# Antibody substitutions against NrdR

The target is the transcriptional repressor NrdR from Sphingomonadales.

Target sequence: MREVIVVKSGDRREAFDRSKLEQSVALACRKRSVEQERIDQLVSGIQRQVETAGDSEVASARIGEMVMNGLRQIDTVAYIRFASVYRDFSEAKDFEEFASTVQEAAQTETTGA

Starting antibody Fv, numbered sequentially along each chain: VH: DVQLQESGPSLVKPSQTLSLTCSVTGDSITGDPWSWIRKFPGNRLEYMGYVHNPDRTYYNPSLKSRISITRDTSKNQYYLDLNSVTTEDTATYYCANESTQYWGQGTLVTVSA VL: DIVLTQSPATLSVTPGNSVSLSCRASQSVDYLFHWYQQKSHESPRLLIKARDVRASGIPSRFSGSGSGTDFTLSINSVETEDFGMYFCQQLDDDSFTFGGGTKLEIK

Here is the predicted structure of the unmutated complex.
């Protein structure tokens, strides 16, 4: 398996991380009646597309487009939730970092930080 | 450039059906959810519902027995039908896409005998 | 339905001063919470998406904060172009409800 590098805002680079992608999709689907199997299938499909494209690098914005295309078919509200946040990637924040920020805020509230 | 434009009657009599058209130019309506939102006198906004495809609609429960939102992809238009109107349905009606944040200019519909 | 209660209903401010607008939800909202500006005879304009992310083209004097049931729109150094209506909206469930609005007006 060839390692694919995700290019984020500010020219930051990190290896493609399936768990981060799954976390982002799961966040869009939170409180929705979307089975985990559908989430896994979408994430696996995106992973295959990225790995078979022949490029060693992919923009995180391109991955966001793949997520939007998948969610459009899975759940209308999940699509709106994701797309309304991530559709304009001219800002420094990408969808994976946003999802992590939401998770970190929830954990801080839970611990009473 | 994507543009949404509402059209239809500006005056409707009580008990009639209010029918509006949203014409979309600059992009296809296929694949996205499309919404109707109204603003009452006194500036209160109400989300009316969306259509994503014939099998994926949402209607505000307060309107559920009276509202229908449909589309015609060959004309690149979608529609609002609101049955059995009363003077309380007097409002400015907007078509909108919540995922892209494109909005029409709005059309005032007055319900009066 | 998730009910959004905005306060105050009207807020008078001298340009150059800062203000905060409140929106309280009847139940906890995950993250999809938007703020809109609407000036007379215009369509609503998205200011803040997802609680605290400025929409494209929105000046940095606008910021959003809050979590759970309590959300705030802050406007630092209000400019004359900022006067108008402000609405919050939740997209946490299908109802996509709006708050009742806050009118920002010149003092």
């Amino acid at each position: 398996m060839r390692e694919v590098i995700v290019v984020k805002s500010g020219d930051r680079r990190e290896a493609f991380d399936r768990s981060k992608l799954e976390q982002s999709v799961a966040l869009a689907c939170r409180k929705r009646s979307v089975e985990q199997e559908r989430i896994d299938q979408l994430v696996s499909g995106i992973q295959r597309q990225v790995e078979t494209a022949g490029d060693s690098e992919v923009a995180s914005a391109r991955i966001g487009e793949m997520v939007m295309n998948g969610l459009r078919q899975i759940d209308t509200v999940a699509y709106i939730r994701f797309a309304s946040v991530y559709r304009d990637f001219s800002e420094a924040k990408d969808f994976e970092e946003f999802a992590s920020t939401v998770q970190e805020a929830a954990q801080t509230e839970t611990t009473g930080a | 450039d994507v543009q949404l434009q509402e059209s239809g009657p500006s005056l409707v009599k009580p008990s009639q059906t209010l029918s509006l058209t949203c014409s979309v130019t600059g992009d296809s309506i296929t694949g996205d959810p499309w919404s109707w939102i109204r603003k009452f006198p006194g500036n209160r906004l109400e989300y009316m519902g969306y259509v994503h495809n014939p099998d994926r609609t949402y209607y505000n429960p307060s309107l559920k027995s009276r509202i229908s939102i449909t589309r015609d992809t060959s004309k690149n238009q979608y529609y609002l039908d609101l049955n059995s109107v009363t003077t309380e349905d007097t409002a400015t009606y907007y078509c909108a896409n919540e995922s892209t944040q494109y909005w029409g200019q709005g059309t005032l519909v007055t319900v009066s005998a | 339905d998730i009910v959004l209660t905005q306060s105050p209903a009207t807020l008078s401010v001298t340009p150059g001063n800062s203000v905060s607008l409140s929106c309280r939800a009847s139940q906890s909202v995950d993250y999809l919470f938007h703020w809109y500006q609407q000036k007379s005879h215009e369509s609503p304009r998205l200011l803040i998406k997802a609680r605290d992310v400025r929409a494209s083209g929105i000046p940095s004097r606008f910021s959003g904060s809050g979590s759970g049931t309590d959300f705030t729109l802050s406007i630092n150094s209000v400019e004359t172009e900022d006067f108008g209506m402000y609405f919050c909206q939740q997209l946490d469930d299908d109802s996509f409800t709006f708050g009742g609005g806050t009118k920002l007006e010149i003092k």

All structures here, and every gain, loss or tie in binding, come from computation rather than measurement.

## Heavy R56W; light D30T, D94Y

Problem: Heavy Arg56 in CDR-H2 hydrogen-bonds to the target backbone at Arg72 and Gln73. Light Asp30 salt-bridges target Arg30 and Arg81, and light Asp94 pairs with target Arg32. What does neutralizing all three do?

Solution: It is predicted to diminish binding greatly. No reliable pose emerges, but removing acids that face arginines is a plausible cause. The starting antibody remains the working design.

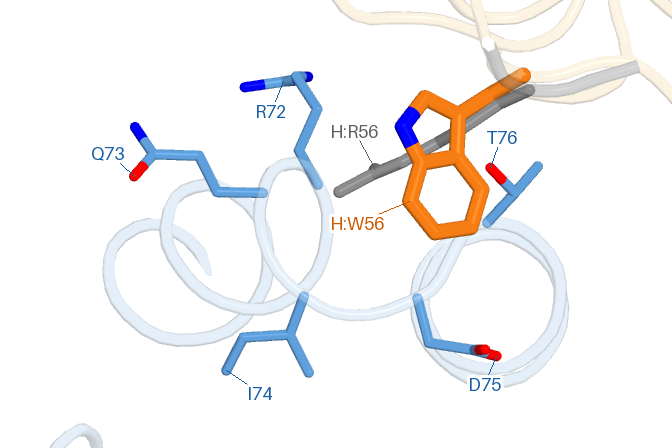
Heavy R56W overlaid on the earlier pose near target Arg72 and Gln73, with the old side chain gray, the new orange and the target blue. Dashes in these pictures mark polar contacts in a single prediction; the discussion ignores those that don't recur across predictions.

## Heavy Y50K, R56T, T100S; light L91R

Problem: Heavy Tyr50 rests on target Thr76, heavy Arg56 binds target backbone, and heavy Thr100 meets target Arg87. Light Leu91 grazes target Val77, Ile80 and Arg81. How does this mutant fare?

Solution: Predicted binding drops sharply. The pose is uncertain, though new positive charges may suit these largely nonpolar spots poorly.

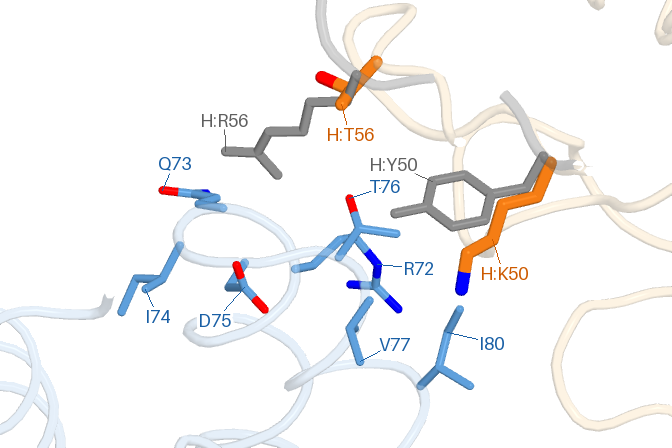
Heavy R56T and Y50K overlaid on the earlier pose near target Arg72, Thr76 and Ile80.

## Heavy D32N, E98A, S99P; light D92L

Problem: Heavy Asp32 binds target Arg72 and Tyr79, heavy Glu98 skims target Ile80, and heavy Ser99 touches Tyr79. Light Asp92 salt-bridges target Lys31 and Arg81. Are the acids needed?

Solution: Binding is predicted to hold steady, and the working design stays. Heavy Asn32 keeps hydrogen bonds to both partners, heavy Ala98 and Pro99 contact target Ile80 and Ser84 respectively, and light Leu92 lies against Lys31. Such contacts may offset the lost salt bridges.

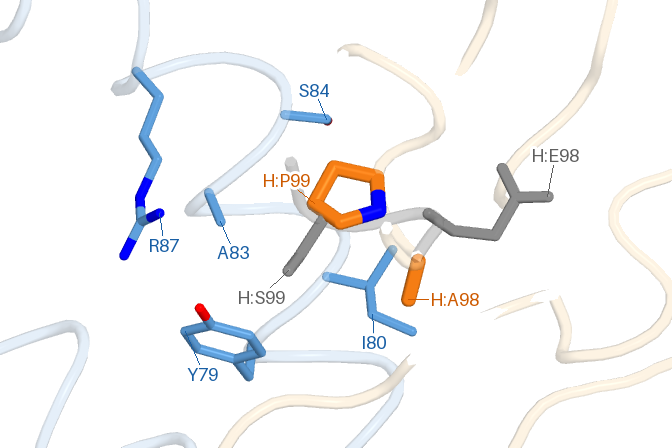
Heavy S99P and E98A near target Tyr79, Ile80 and Ser84.

## Heavy Y50Q, H52N; light Y31F, A55S

Problem: Heavy Tyr50 and His52 flank target Thr76, with His52 also touching target Arg72. Light Tyr31 covers target Leu27, Phe98 and Val102, while light Ala55 has no stable partner. What follows?

Solution: The mutant is predicted to diminish binding severely. Light Phe31 retains hydrophobic contacts, but the pose shifts, both CDR-H2 replacements leave Thr76, and heavy Asp32 loses its polar bonds. The two rings may help seat the antibody.

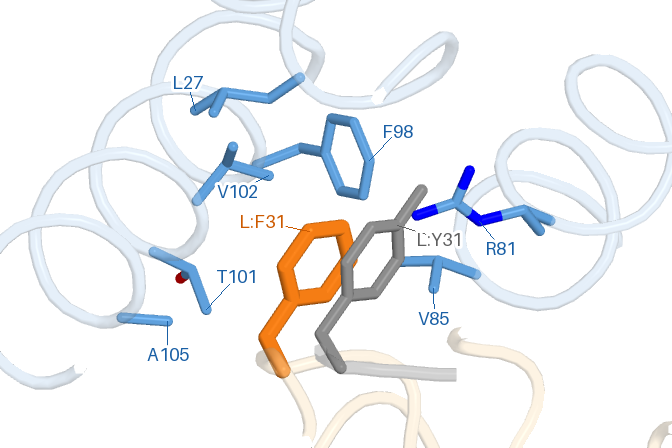
Light Y31F near target Leu27, Val85, Phe98 and Val102.

## Heavy Y50F, R56W; light H34R

Problem: Heavy Tyr50 contacts target Thr76, heavy Arg56 bonds to the nearby target backbone, and light His34 brushes target Ser84. How do these replacements compare?

Solution: A large loss of binding is predicted. Heavy Phe50 still meets Thr76, but heavy Trp56 forfeits the backbone bonds and light Arg34 finds no lasting partner. Tryptophan probably cannot match arginine's flexible reach and multiple hydrogen-bond donors.

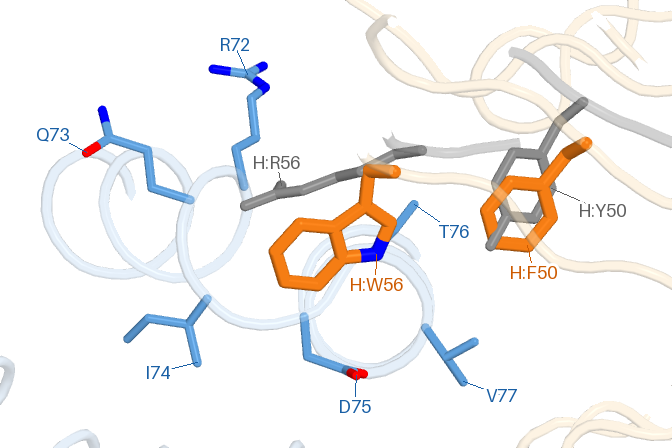
Heavy R56W and Y50F near target Arg72, Gln73 and Thr76.

## Heavy Y50K, S99E; light D30T, L32R

Problem: Heavy Tyr50 and Ser99 touch target Thr76 and Tyr79 respectively. Light Asp30 and Leu32 both meet target Arg81. What does rearranging the charges do?

Solution: It is expected to diminish binding heavily, and no dependable pose results. Arg81 would lose an acidic partner and gain a positive neighbor, which may contribute.

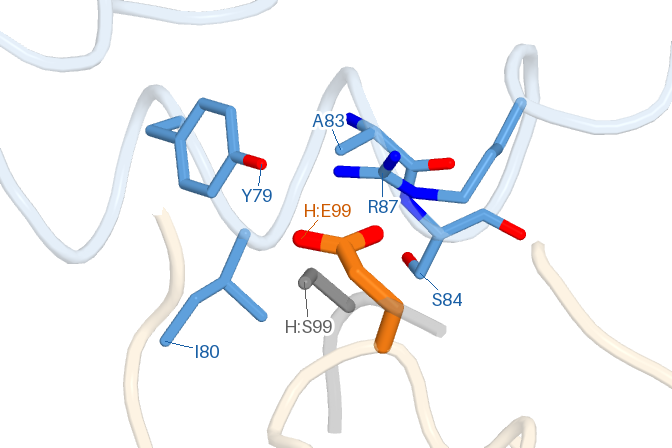
Heavy S99E overlaid on the earlier pose near target Tyr79, Ile80 and Ala83.

## Heavy G31Y, R56S; light D94F, F96T

Problem: Heavy Gly31 and Arg56 hydrogen-bond to target Arg72. In CDR-L3, light Asp94 pairs with target Arg32 and light Phe96 covers target Val77 and Ile80. What happens when the aromatic rings are redistributed?

Solution: Modelled binding falls steeply. Heavy Tyr31 leans on Arg72 and light Phe94 on Arg32 and Val77, but heavy Ser56 and light Thr96 lose their hold. The added packing apparently cannot cover the losses.

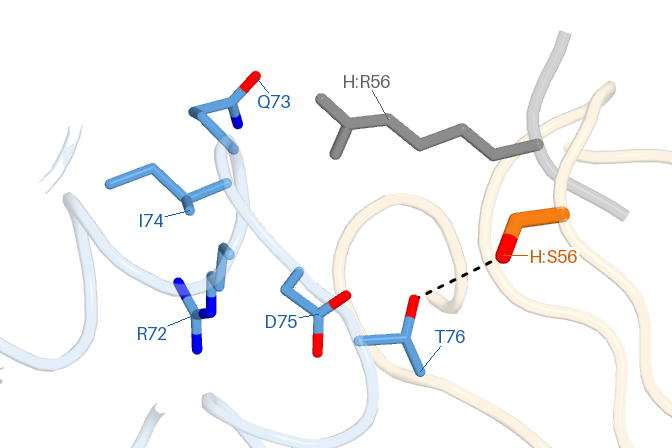
Heavy R56S near target Arg72, Gln73 and Thr76.

## Heavy D32Y, S99V; light R54N, D92E

Problem: Heavy Asp32 binds target Arg72 and Tyr79, and heavy Ser99 also touches Tyr79. Light Arg54 has no steady partner, while light Asp92 pairs with target Lys31 and Arg81. Does binding move?

Solution: Little change is predicted, so nothing is adopted. Heavy Val99 extends to target Ile80 and Ala83, heavy Tyr32 switches to target Arg87, and light Glu92 preserves both salt bridges. Gains and losses may cancel.

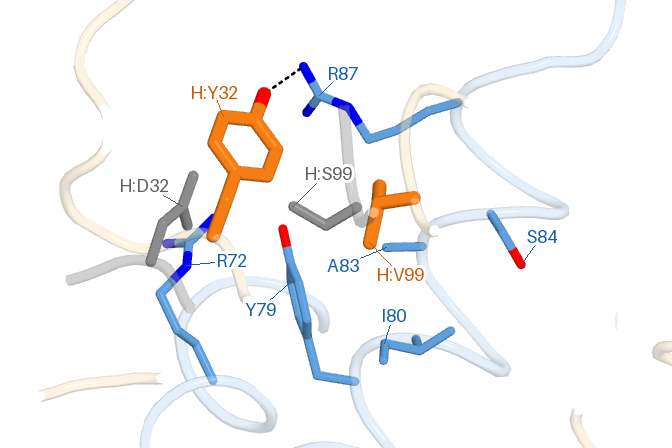
Heavy S99V and D32Y near target Tyr79, Ile80, Ala83 and Arg87.

## Heavy G31I, D32R, P33L, Y50F

Problem: In CDR-H1, heavy Gly31 and Asp32 bind target Arg72, and heavy Pro33 nestles against target Thr76, Tyr79 and Ile80. Heavy Tyr50 also meets Thr76. How does a bulkier loop fare?

Solution: These substitutions are predicted to diminish binding. Heavy Ile31 loses the Arg72 bond, heavy Arg32 approaches the like-charged target Arg87, and heavy Leu33 and His52 leave Thr76. This disruption seems to outweigh new polar bonds from CDR-H3.

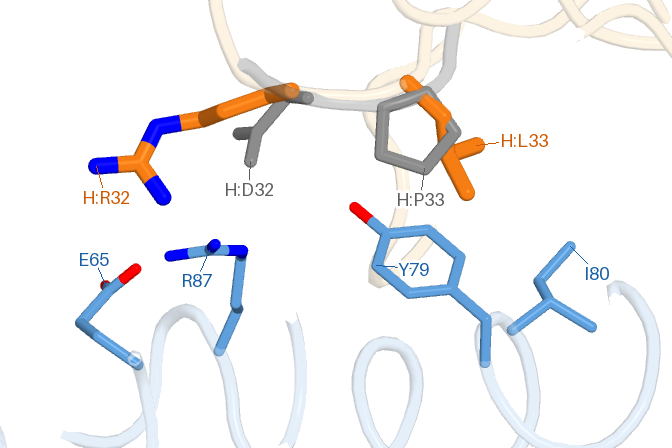
Heavy P33L and D32R near target Tyr79, Ile80 and Arg87, with the old binder overlaid on the new pose.

## Heavy S99V, Q101H; light L32Y

Problem: In CDR-H3, heavy Ser99 touches target Tyr79 and heavy Gln101 has no stable contact. In CDR-L1, light Leu32 rests on target Arg81. What is the combined effect?

Solution: The mutant is predicted to boost binding and becomes the working design. Heavy Val99 spans target Tyr79, Ile80, Ala83 and Arg87, and heavy His101 bonds to the target's Ser84 backbone. Light Tyr32 adds target Leu27, Ala28, Val85 and Phe98. Broader packing probably outweighs heavy Asp32's lost salt bridge to target Arg72, though no substitution is isolated.

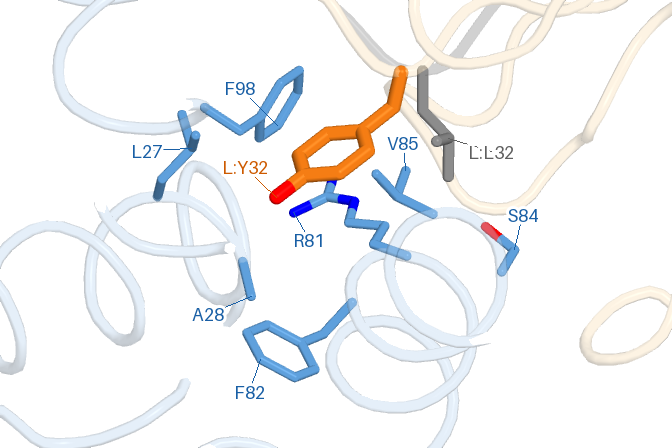
Light L32Y near target Leu27, Ala28, Arg81, Val85 and Phe98.

## Heavy R56A; light A50H, S56A, F96W

Problem: Heavy Arg56 now bonds to target Arg72 and Thr76. Light Ala50 fits against target Val85 and Phe98, light Ser56 grazes target Ser90, and light Phe96 covers target Val77 and Ile80. What results?

Solution: Weaker binding is predicted. Light Trp96 keeps its partners, but heavy Ala56 cannot make arginine's bonds, light His50 trades Phe98 for target Ser84, and heavy His101 loses Ser84. Crowding there is one possible explanation.

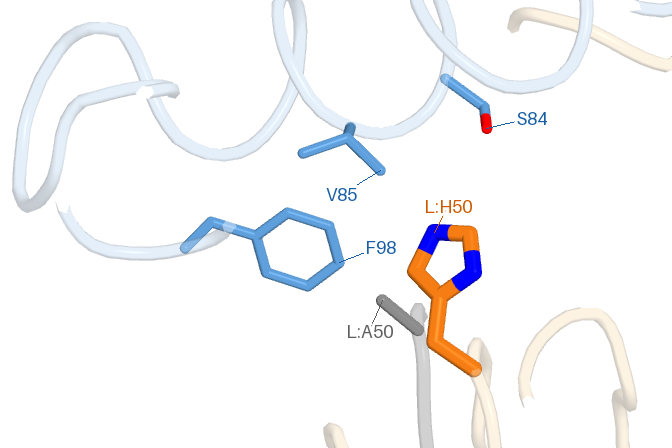
Light A50H near target Ser84, Val85 and Phe98.

## Heavy E98Q; light S56D, F96L

Problem: Heavy Glu98 skims target Ile80 and Ser84, light Ser56 skims target Ser90, and light Phe96 sits on target Val77 and Ile80. Do these swaps matter?

Solution: Predicted binding is essentially unchanged, and the working design stands. Light Leu96 makes only faint contact and light Asp56 nears the like-charged target Asp88. Light Leu91 gains contact with target Arg81, but the contacts do not fully explain the tie.

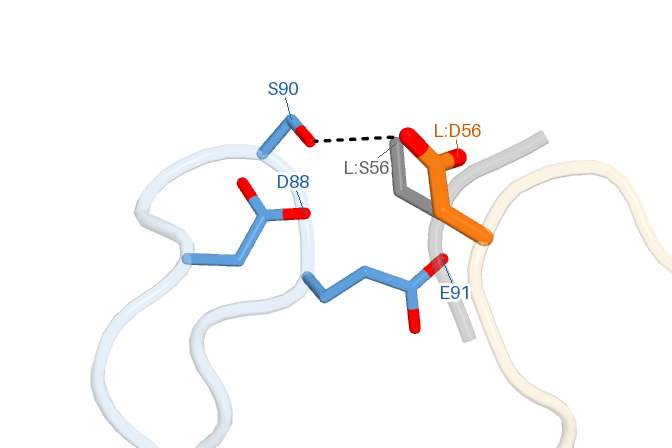
Light S56D near target Asp88, Ser90 and Glu91.

## Heavy G31R, H52F; light Y32T, V53I

Problem: Heavy Gly31 and His52 hydrogen-bond to target Arg72 and Thr76 respectively. Light Tyr32 packs broadly around target Arg81, and light Val53 in CDR-L2 brushes target Glu91. Which way does binding go?

Solution: The set is predicted to boost binding, and all four substitutions enter the working design. Heavy Arg31 keeps the backbone bond and lies against target Arg72 and Arg87 despite their like charge. Heavy Phe52 covers Arg72 and Thr76, and light Ile53 reaches target Phe89 and Phe98. Light Thr32 retains only Arg81, which light Asp30 and Tyr31 now also engage. The added contacts plausibly repay the lost ring.

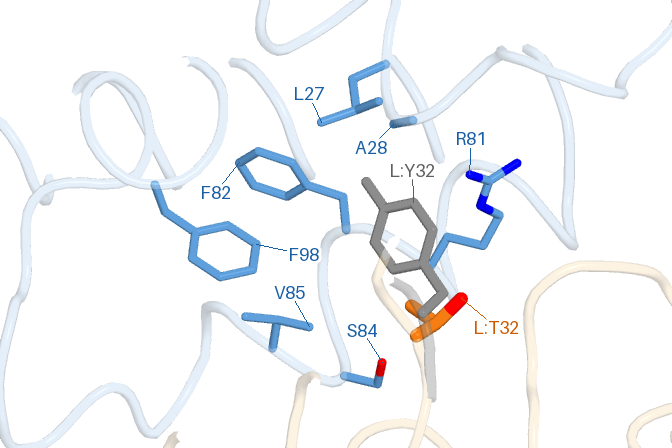
Light Y32T near target Leu27, Arg81, Val85 and Phe98.

## Heavy R31Y, Y50F; light A50I, S56A

Problem: Heavy Arg31 contacts target Arg72 and Arg87, and heavy Tyr50 target Thr76 and Ile80. Light Ala50 meets target Val85 and Phe98, and light Ser56 grazes target Ser90. How does a less polar set perform?

Solution: It is predicted to diminish binding. Heavy Tyr31 loses Arg87, heavy Phe50 loses Ile80, and light Ile50 trades Val85 for target Ser84. Heavy His101 again loses Ser84, suggesting that bulk at light position 50 displaces it.

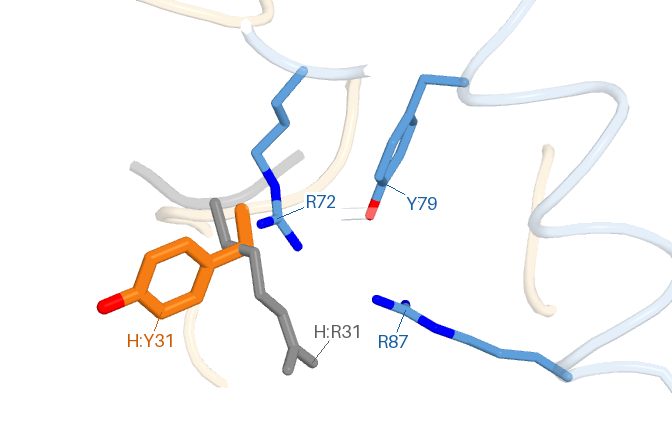
Heavy R31Y near target Arg72, Tyr79 and Arg87.

## Light K49R, S56T, F96N

Problem: The framework residue light Lys49 bonds to the target backbone at Val85 and Asp88. Light Ser56 skims target Ser90, and light Phe96 covers target Val77 and Ile80. What is the net effect?

Solution: Computed binding declines. Light Arg49 exchanges its Asp88 backbone bond for a salt bridge, while light Thr56 and Asn96 make no steady contact. Asparagine probably suits the hydrophobic patch poorly.

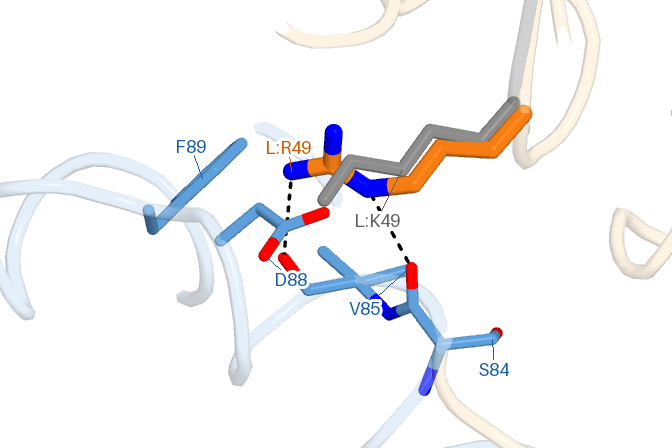
Light K49R near target Val85 and Asp88.

## Heavy V99N; light D30Y, K49N, F96Y

Problem: Heavy Val99 spans target Tyr79, Ile80, Ala83 and Arg87. Light Asp30 pairs with target Arg30 and Arg81, light Lys49 binds target Val85 and Asp88, and light Phe96 covers target Val77 and Ile80. How does this mutant compare?

Solution: The prediction is that it diminishes binding markedly. Heavy Asn99 loses Tyr79 and Ile80, light Tyr30 forms neither salt bridge, light Asn49 loses Asp88, and light Tyr96 loses Val77. These losses likely add up.

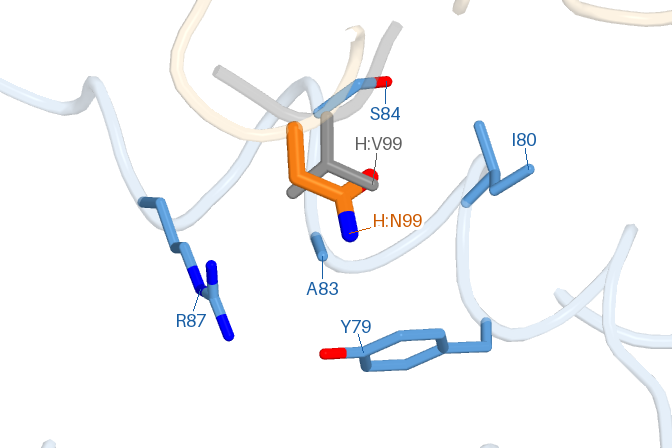
Heavy V99N near target Tyr79, Ile80, Ala83 and Arg87.

## What NrdR wants from a binder

The best design overall carries heavy G31R, H52F, S99V and Q101H with light L32T and V53I, and is predicted to bind better than the start.

Final sequence: VH: DVQLQESGPSLVKPSQTLSLTCSVTGDSITRDPWSWIRKFPGNRLEYMGYVFNPDRTYYNPSLKSRISITRDTSKNQYYLDLNSVTTEDTATYYCANEVTHYWGQGTLVTVSA VL: DIVLTQSPATLSVTPGNSVSLSCRASQSVDYTFHWYQQKSHESPRLLIKARDIRASGIPSRFSGSGSGTDFTLSINSVETEDFGMYFCQQLDDDSFTFGGGTKLEIK

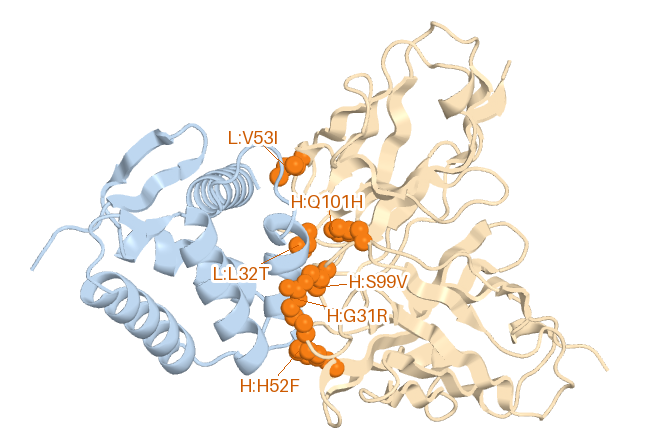
The final complex, with the target pale blue, the binder pale orange and side chains that differ from the start as orange spheres.

The predictions favor nonpolar cover for the target helix bearing Thr76, Val77, Tyr79 and Ile80, supplied by heavy Pro33, Tyr50, Phe52 and Val99 and light Phe96. Light Tyr31, a small Ala50 and Ile53 suit the patch around target Phe98.

They also favor acids facing target Arg30, Lys31, Arg32 and Arg81, especially light Asp30 and Asp94; light position 92 is more tolerant. Heavy Arg56, heavy His101 and light Lys49 supply hydrogen bonds to the target backbone, and heavy Arg31 is accommodated beside target arginines.

The models argue against replacing heavy Tyr50, heavy Arg56 or light Asp30, enlarging light Ala50, or putting polar side chains at light 96 and glutamate or asparagine at heavy 99. Because substitutions always come in groups, each preference remains an inference.